# Fitting a minibinder around a cytotoxin's loop tryptophan

A tryptophan sat in a loop of this cytotoxin from Thermodesulfobacteriota, flanked by prolines and a tyrosine, with arginines further along the chain. Facing it was a 90-residue, three-helix minibinder. All structures and effects on binding here were computed, and none has been tested experimentally.

Target: MKHRFTRRFEKAYARLPEDVKGLFDKKLNQFLQNPWYPSFRTKRIRSTGNVWEARLTKKYRFTFEINQDVIIFRNIGSHDIIDGEKD

Starting binder: DEDLSEDEEAMQRAIVSFALRQAQEEAAKEDKPLSKEVLRRERKRWRKIFKENLKMLDDFEDEDEARSYKRIYRRAFRILMKILRELEAQ

A model of the two together, with the target as the first chain:
């Protein structure tokens, strides 16, 4: 599965604690192979057509889109990023 | 079955679409679009993935959450296997 990071994601990632950055990096390949792996608790964000959330830790989430063969990472951070996707 | 919410149905559809895209990518690597061999291999691979997913859900503390994902995965698996078998029969 191909992937891209939005500018918004890159800015948010840069502000994460170093241990959270490392965990995302460690899990990225697993996620690209199967975004539906149960520990990610992937679900569609209500009121969006194609934006999904996944769990990195109890506290941290990331959001993404899937367009055919590309996963587009949109944002990463606390629960509050989910509300930012609802418009 | 009939009790999937709109968002749960969207996830079931996304899983099936994801799996079919991967089968098409595997076919492209072998210079033969969706051969019977590729389809059989993908059916076996996805069967294994779904079994692993269901096994992990047995360990979830929230039983209602686990049941929701199990319904989604079982339905996605059933639909995916049907599509792959029908493609193989062509």
């Amino acid at each position: 599965m191909k992937h891209r990071f939005t500018r918004r994601f890159e800015k948010a990632y840069a502000r994460l604690p170093e241990d959270v950055k490392g965990l995302f990096d460690k899990k990225l390949n697993q996620f690209l192979q199967n975004p539906w792996y149960p520990s990610f608790r992937t679900k569609r964000i209500r009121s969006t057509g194609n934006v999904w959330e996944a769990r990195l830790t109890k506290k941290y989430r990331f959001t993404f889109e899937i367009n055919q063969d590309v996963i587009i990472f949109r944002n990463i951070g606390s629960h509050d990023i989910i509300d930012g996707e609802k418009d | 079955d009939e009790d999937l919410s709109e968002d749960e149905e969207a996830m079931q559809r996304a899983i099936v679409s994801f799996a079919l895209r991967q089968a098409q990518e595997e076919a492209a690597k072998e210079d033969k679009p969706l051969s019977k061999e590729v389809l059989r291999r993908e059916r076996k691979r996805w069967r294994k993935i779904f079994k692993e997913n269901l096994k992990m859900l047995d360990d979830f503390e929230d039983e209602d959450e686990a049941r929701s994902y199990k319904r989604i995965y079982r339905r996605a698996f059933r639909i995916l296997m049907k599509i792959l078998r029908e493609l193989e029969a062509q």

A script chose the replacements, and each variant was compared with the baseline, the best design up to then. Replaced residues always belong to the binder, and the partners they touch belong to the target.

## 1. Ile15, Ile49 and Phe60

Valine stood in place of Ile15, leucine of Ile49 and leucine of Phe60. Ile15 had rested on the target's Trp36, Ile49 had grazed Asn34, and Phe60 had covered Pro38 and Arg41. The variant ranked far lower. Both Leu60 and the binder's Tyr73 lost Pro38, so poorer coverage of that proline may have contributed.

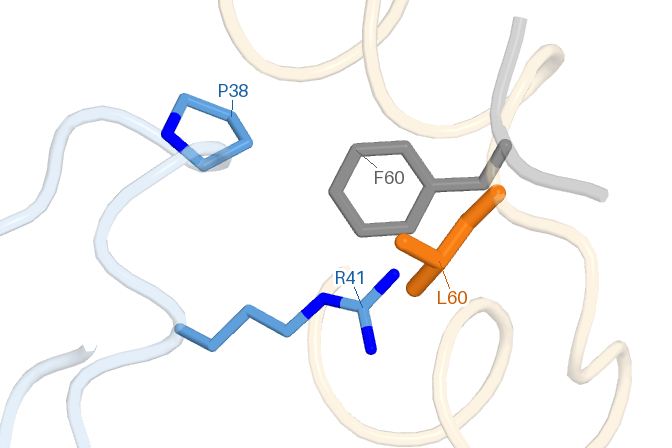
Leucine (orange) in place of Phe60 (gray), with the target's Pro38 and Arg41 (blue). Here and below, any dashes link polar atoms that lie close in one sampled model; some don't hold up in repeat predictions, and the text doesn't count them.

## 2. Ala10 and Met11

Leucine took the place of Ala10, beside Arg44, and isoleucine that of Met11, which had touched Trp36, Thr42 and Trp52. The pair was expected to hurt badly. Ile11 reached only Lys43, and the binder's Asp7 switched its salt bridge from Arg44 to Arg46. Extra bulk near the backbone may have displaced the first helix.

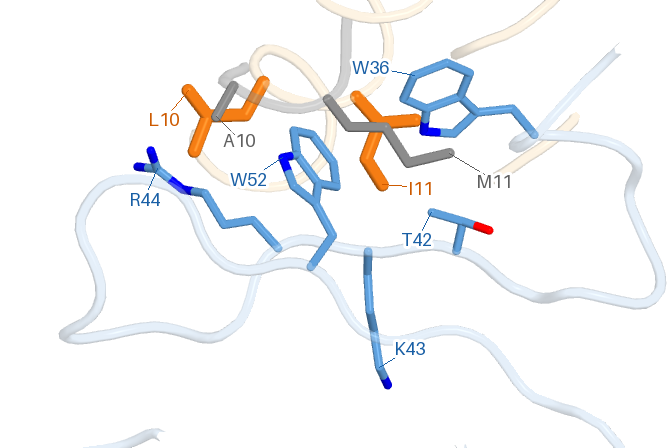
Isoleucine for Met11 and leucine for Ala10, with the target's Trp36, Thr42, Lys43, Arg44 and Trp52.

## 3. Met11, Arg21 and Met56

This variant had leucine in place of Met11, threonine for Arg21 and valine for Met56. Met11 had lain against both tryptophans and Thr42, Arg21 against Gln68 and Asp69, and Met56 against Tyr37 and Pro38. It ranked higher and became the baseline. Leu11 kept both tryptophans, Thr21 left the interface, Val56 added Ser39, and the binder's Ala10 gained Trp52. Leucine, branching further out than isoleucine, perhaps fitted the rings better, though no replacement was tested alone.

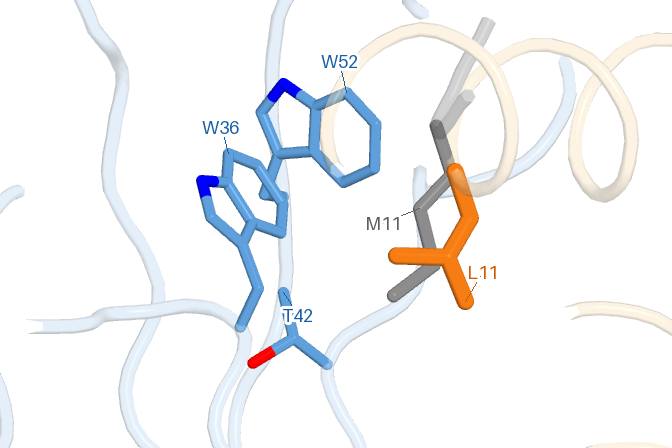
Leucine in place of Met11, with the target's Trp36, Thr42 and Trp52.

## 4. Gln12 and Asn53

Methionine replaced both Gln12, which had no lasting partner, and Asn53, which had touched Pro38. The pair came out ahead in the prediction and was carried forward. Met12 stayed off the target, while Met53 spanned Tyr37 and Pro38, plausibly because a flexible, nonpolar chain suited those rings. The binder's Gln22 also gained a hydrogen bond to the backbone of Gln33.

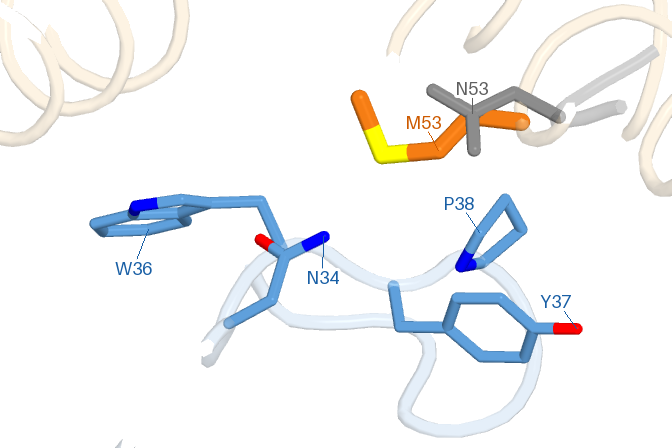
Methionine in place of Asn53, with the target's Asn34, Trp36, Tyr37 and Pro38.

## 5. Gln24 and Ile49

Lysine went in place of Gln24, away from the target, and valine in place of Ile49, which had brushed Asn34. The model rated them harmless, without displacing the baseline. Neither gained a partner, as might be expected outside the core interface.

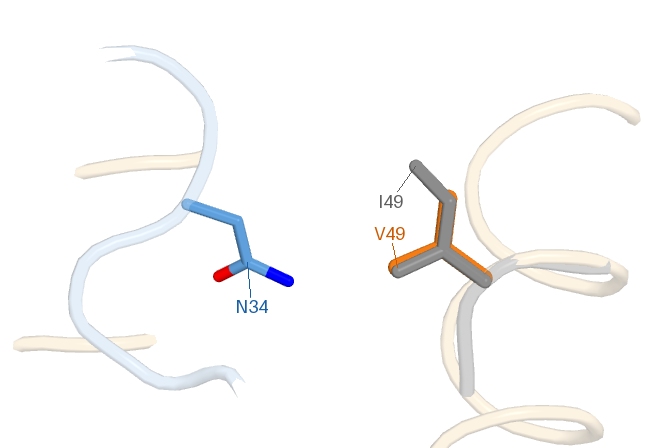
Valine in place of Ile49, with the target's Asn34.

## 6. Ile49 and Ile79

Valines replaced Ile49, at the edge of Asn34, and Ile79, which had no steady partner. The ranking hardly moved. Val49 still skimmed Asn34 and Val79 stayed clear, so the missing methyl groups apparently mattered little.

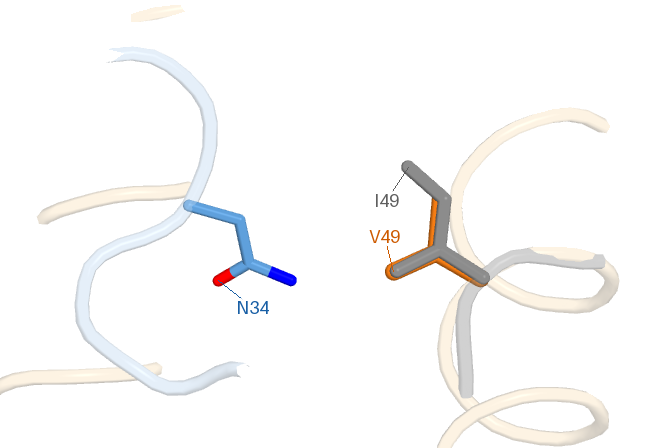
Valine in place of Ile49, beside the target's Asn34.

## 7. Lys44 and Glu52

Arginine stood in for the binder's Lys44, which was off the interface, and aspartate for Glu52, which had grazed Tyr37. By the model, binding was about as likely as before. Both replacements preserved charge and remained peripheral.

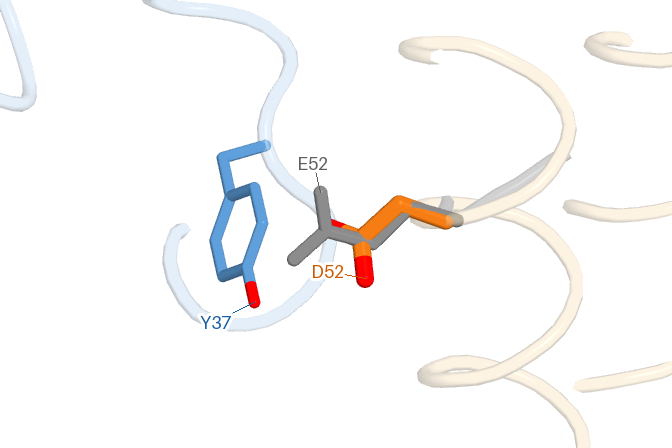
Aspartate in place of Glu52, with the target's Tyr37.

## 8. Asp7, Phe18 and Leu57

Glutamine replaced Asp7, histidine Phe18 and tryptophan Leu57. Asp7 had formed a salt bridge with Arg44, Phe18 had covered Met1 and Gln33 through Trp36, and Leu57 had touched Pro38. This variant ranked lower. Gln7 offered Arg44 hydrogen bonds but no charge, His18 kept only Trp36, and Trp57 stayed on Pro38. The lost charge pair and the more polar ring were both plausible costs.

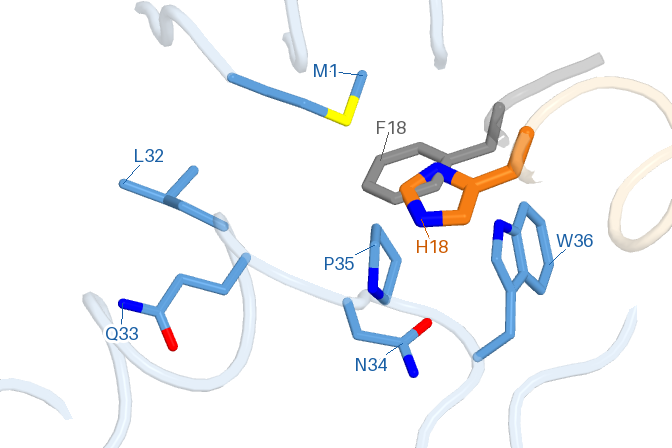
Histidine in place of Phe18, with the target's Met1 and Leu32 through Trp36.

## 9. Met53 and Phe60

Tryptophan went in place of Met53, on Tyr37 and Pro38, and glutamate in place of Phe60, on Pro38 and Arg41. The prediction was level with the baseline. Trp53 added Asn34, and Glu60 left Pro38 but formed salt bridges with Arg41 and Arg55. The first helix lost some tryptophan contacts, perhaps cancelling those gains.

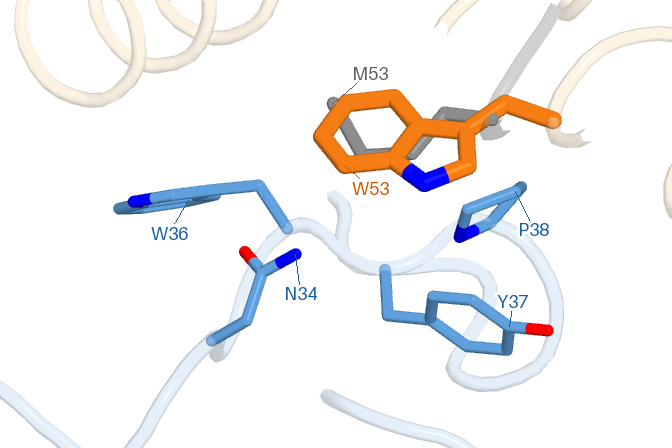
Tryptophan in place of Met53, with the target's Asn34, Trp36, Tyr37 and Pro38.

## 10. Glu6, Ile15 and Glu65

Glutamine replaced Glu6, glycine Ile15 and aspartate Glu65. The glutamates had paired with Arg44 and Arg41 respectively, and Ile15 had leaned on Trp36. The variant was much less likely to bind, by the model. Gln6 and Gly15 scarcely reached their partners, although Asp65 kept its salt bridge. Glycine may also have loosened the helix.

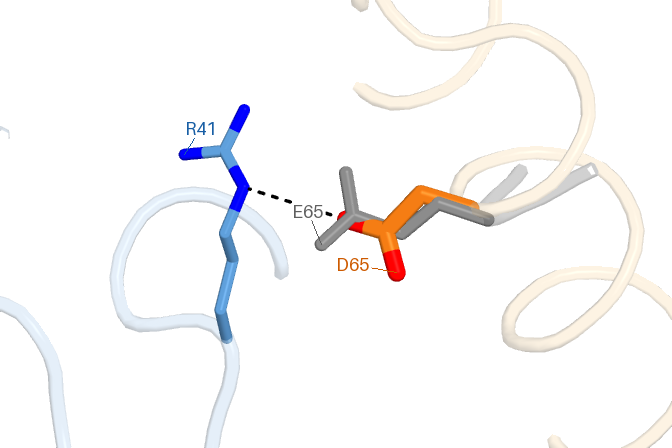
Aspartate in place of Glu65, with the target's Arg41.

## 11. Asp7, Glu25 and Leu57

Prolines replaced Asp7, partner of Arg44, and Leu57, which had lain on Pro38. Arginine replaced Glu25, which had sat near the like-charged Asp69. Together they were predicted to be harmful. Arg25 paired with Asp69 and Pro57 kept its contact, but Pro7 lost Arg44. That loss, or proline's strain on helices, probably outweighed the new salt bridge.

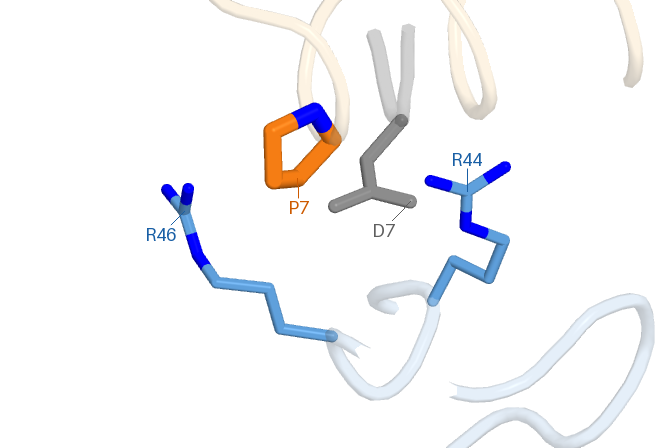
Proline in place of Asp7, with the target's Arg44 and Arg46.

## 12. Ile15, Glu25 and Val56

Serine stood in place of Ile15 (on Trp36), methionine of Glu25 (near Asp69) and alanine of Val56 (on Tyr37 and Pro38). The variant ranked about the same. Both smaller residues kept their partners, Met25 removed the charge repulsion, and the binder's Met53 reached Trp36. Position 15 apparently did not always need bulk.

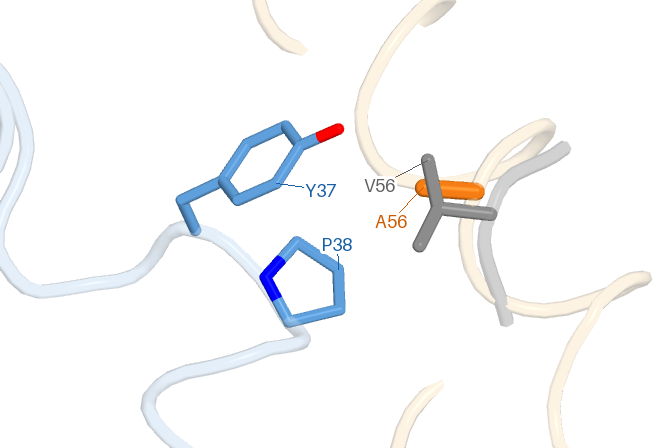
Alanine in place of Val56, with the target's Tyr37 and Pro38.

## 13. Ala10, Phe60 and Glu65

Isoleucine replaced Ala10, against Arg44 and Trp52, along with Phe60, on Pro38 and Arg41, and Glu65, paired with Arg41. The design came out behind in the prediction. Ile10 kept its neighbors, but Ile60 and Ile65 only brushed Arg41, and the binder's Glu6 lost its salt bridge. Weaker pairing with both arginines was a likely cause.

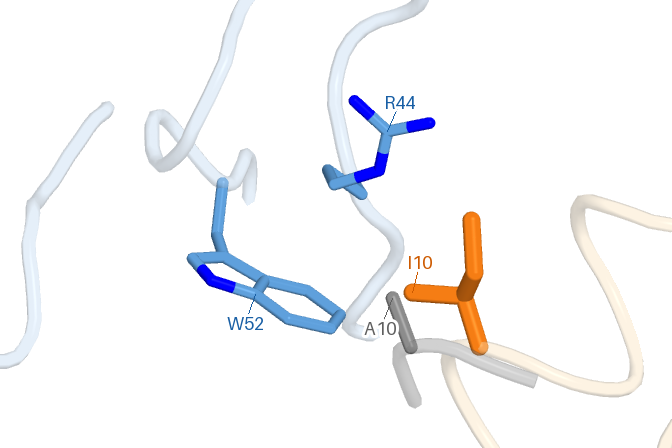
Isoleucine in place of Ala10, with the target's Arg44 and Trp52.

## 14. Phe18, Leu57 and Tyr69

Leucine replaced Phe18, which had covered Met1 and the Trp36 loop, and isoleucine replaced Leu57, on Pro38. Arginine replaced Tyr69, which had hydrogen-bonded to the backbone of Arg41 and Thr42. The set was predicted to be neutral. Leu18 held Asn34 and Trp36, Ile57 kept Pro38, and Arg69 made the same backbone bonds. Each seemed to preserve the essential chemistry.

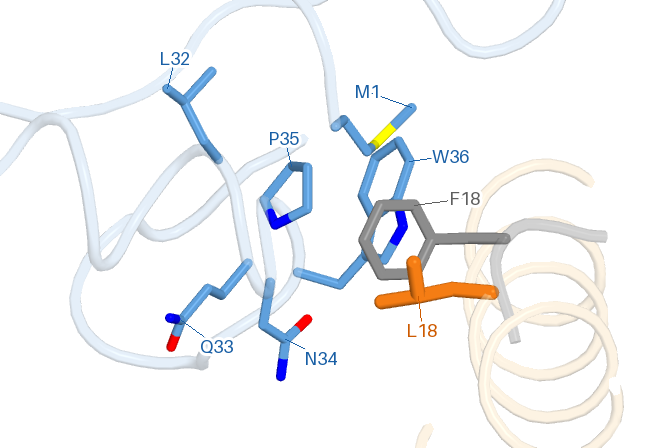
Leucine in place of Phe18, with the target's Met1 and Leu32 through Trp36.

## 15. Ala10, Leu57 and Glu65

Valine went in place of Ala10 (on Arg44 and Trp52), alanine of Leu57 (on Pro38) and aspartate of Glu65 (paired with Arg41). These were expected to hurt. Val10 and Asp65 kept their partners, but Ala57 hardly reached Pro38, and the binder's Glu6 lost Arg44. Crowding at position 10 and thinner packing at 57 may both have contributed.

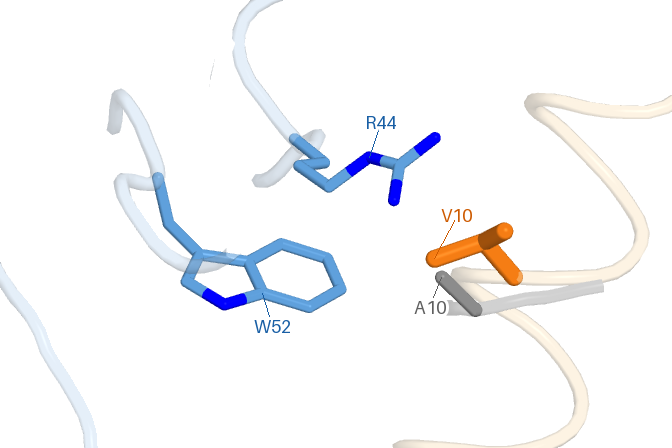
Valine in place of Ala10, with the target's Arg44 and Trp52.

## 16. Met53, Glu65 and Tyr69

Phenylalanine replaced Met53 (on Tyr37 and Pro38), valine Glu65 (paired with Arg41) and isoleucine Tyr69 (bonded to the Arg41 and Thr42 backbone). The variant ranked lower. Phe53 kept both partners, but Val65 lost the salt bridge and Ile69 fell out of contact. The missing polar groups were the likelier explanation.

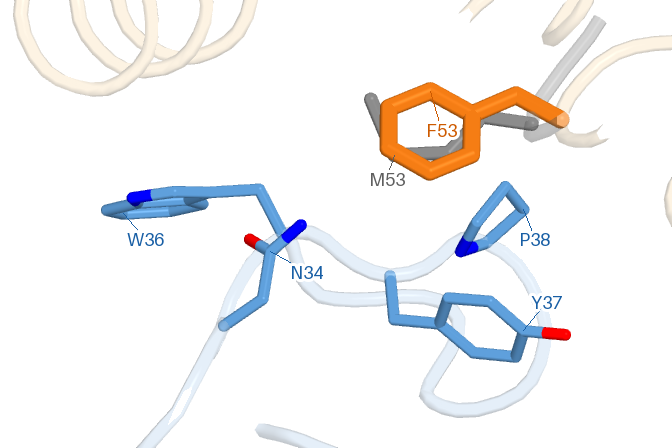
Phenylalanine in place of Met53, with the target's Asn34, Trp36, Tyr37 and Pro38.

## The resulting design

Variant 4 was the best overall, ranking far higher than the start, with a confidently predicted interface. It carried Leu11, Met12, Thr21, Met53 and Val56.

Final binder: DEDLSEDEEALMRAIVSFALTQAQEEAAKEDKPLSKEVLRRERKRWRKIFKEMLKVLDDFEDEDEARSYKRIYRRAFRILMKILRELEAQ

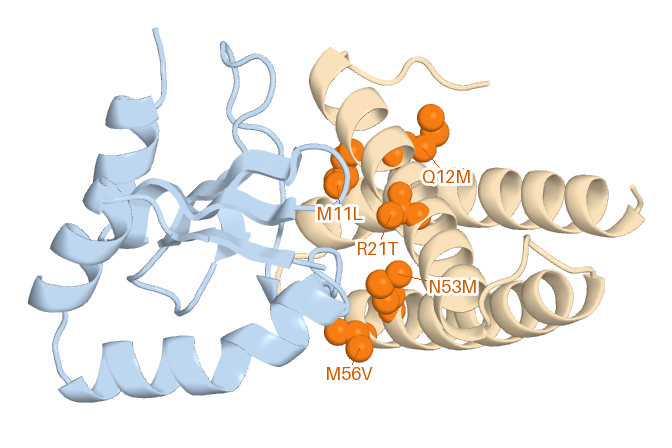
The final complex, with the target pale blue, the binder pale orange and side chains differing from the start as orange spheres.

## What this target wants

The predictions favored nonpolar packing around the target's rings. The binder's Ala10, Leu11, Ala14, Ile15 and Phe18 enclosed Trp36 and Trp52, while Met53, Val56, Leu57 and Phe60 covered Tyr37 and Pro38. Position 10 fared best small, and 18 and 57 tolerated leucine and isoleucine respectively.

They also favored acidic partners for the target's arginines: Glu6 and Asp7 for Arg44, and Glu65 for Arg41. Position 69 seemed to need a long hydrogen-bond donor, either tyrosine or arginine.

Because replacements came in groups, the cautions are tentative. The model disfavored variants that enlarged Ala10, put isoleucine at 11, removed those acidic charges, shortened Glu65, or introduced glycine or proline into the contacting helices.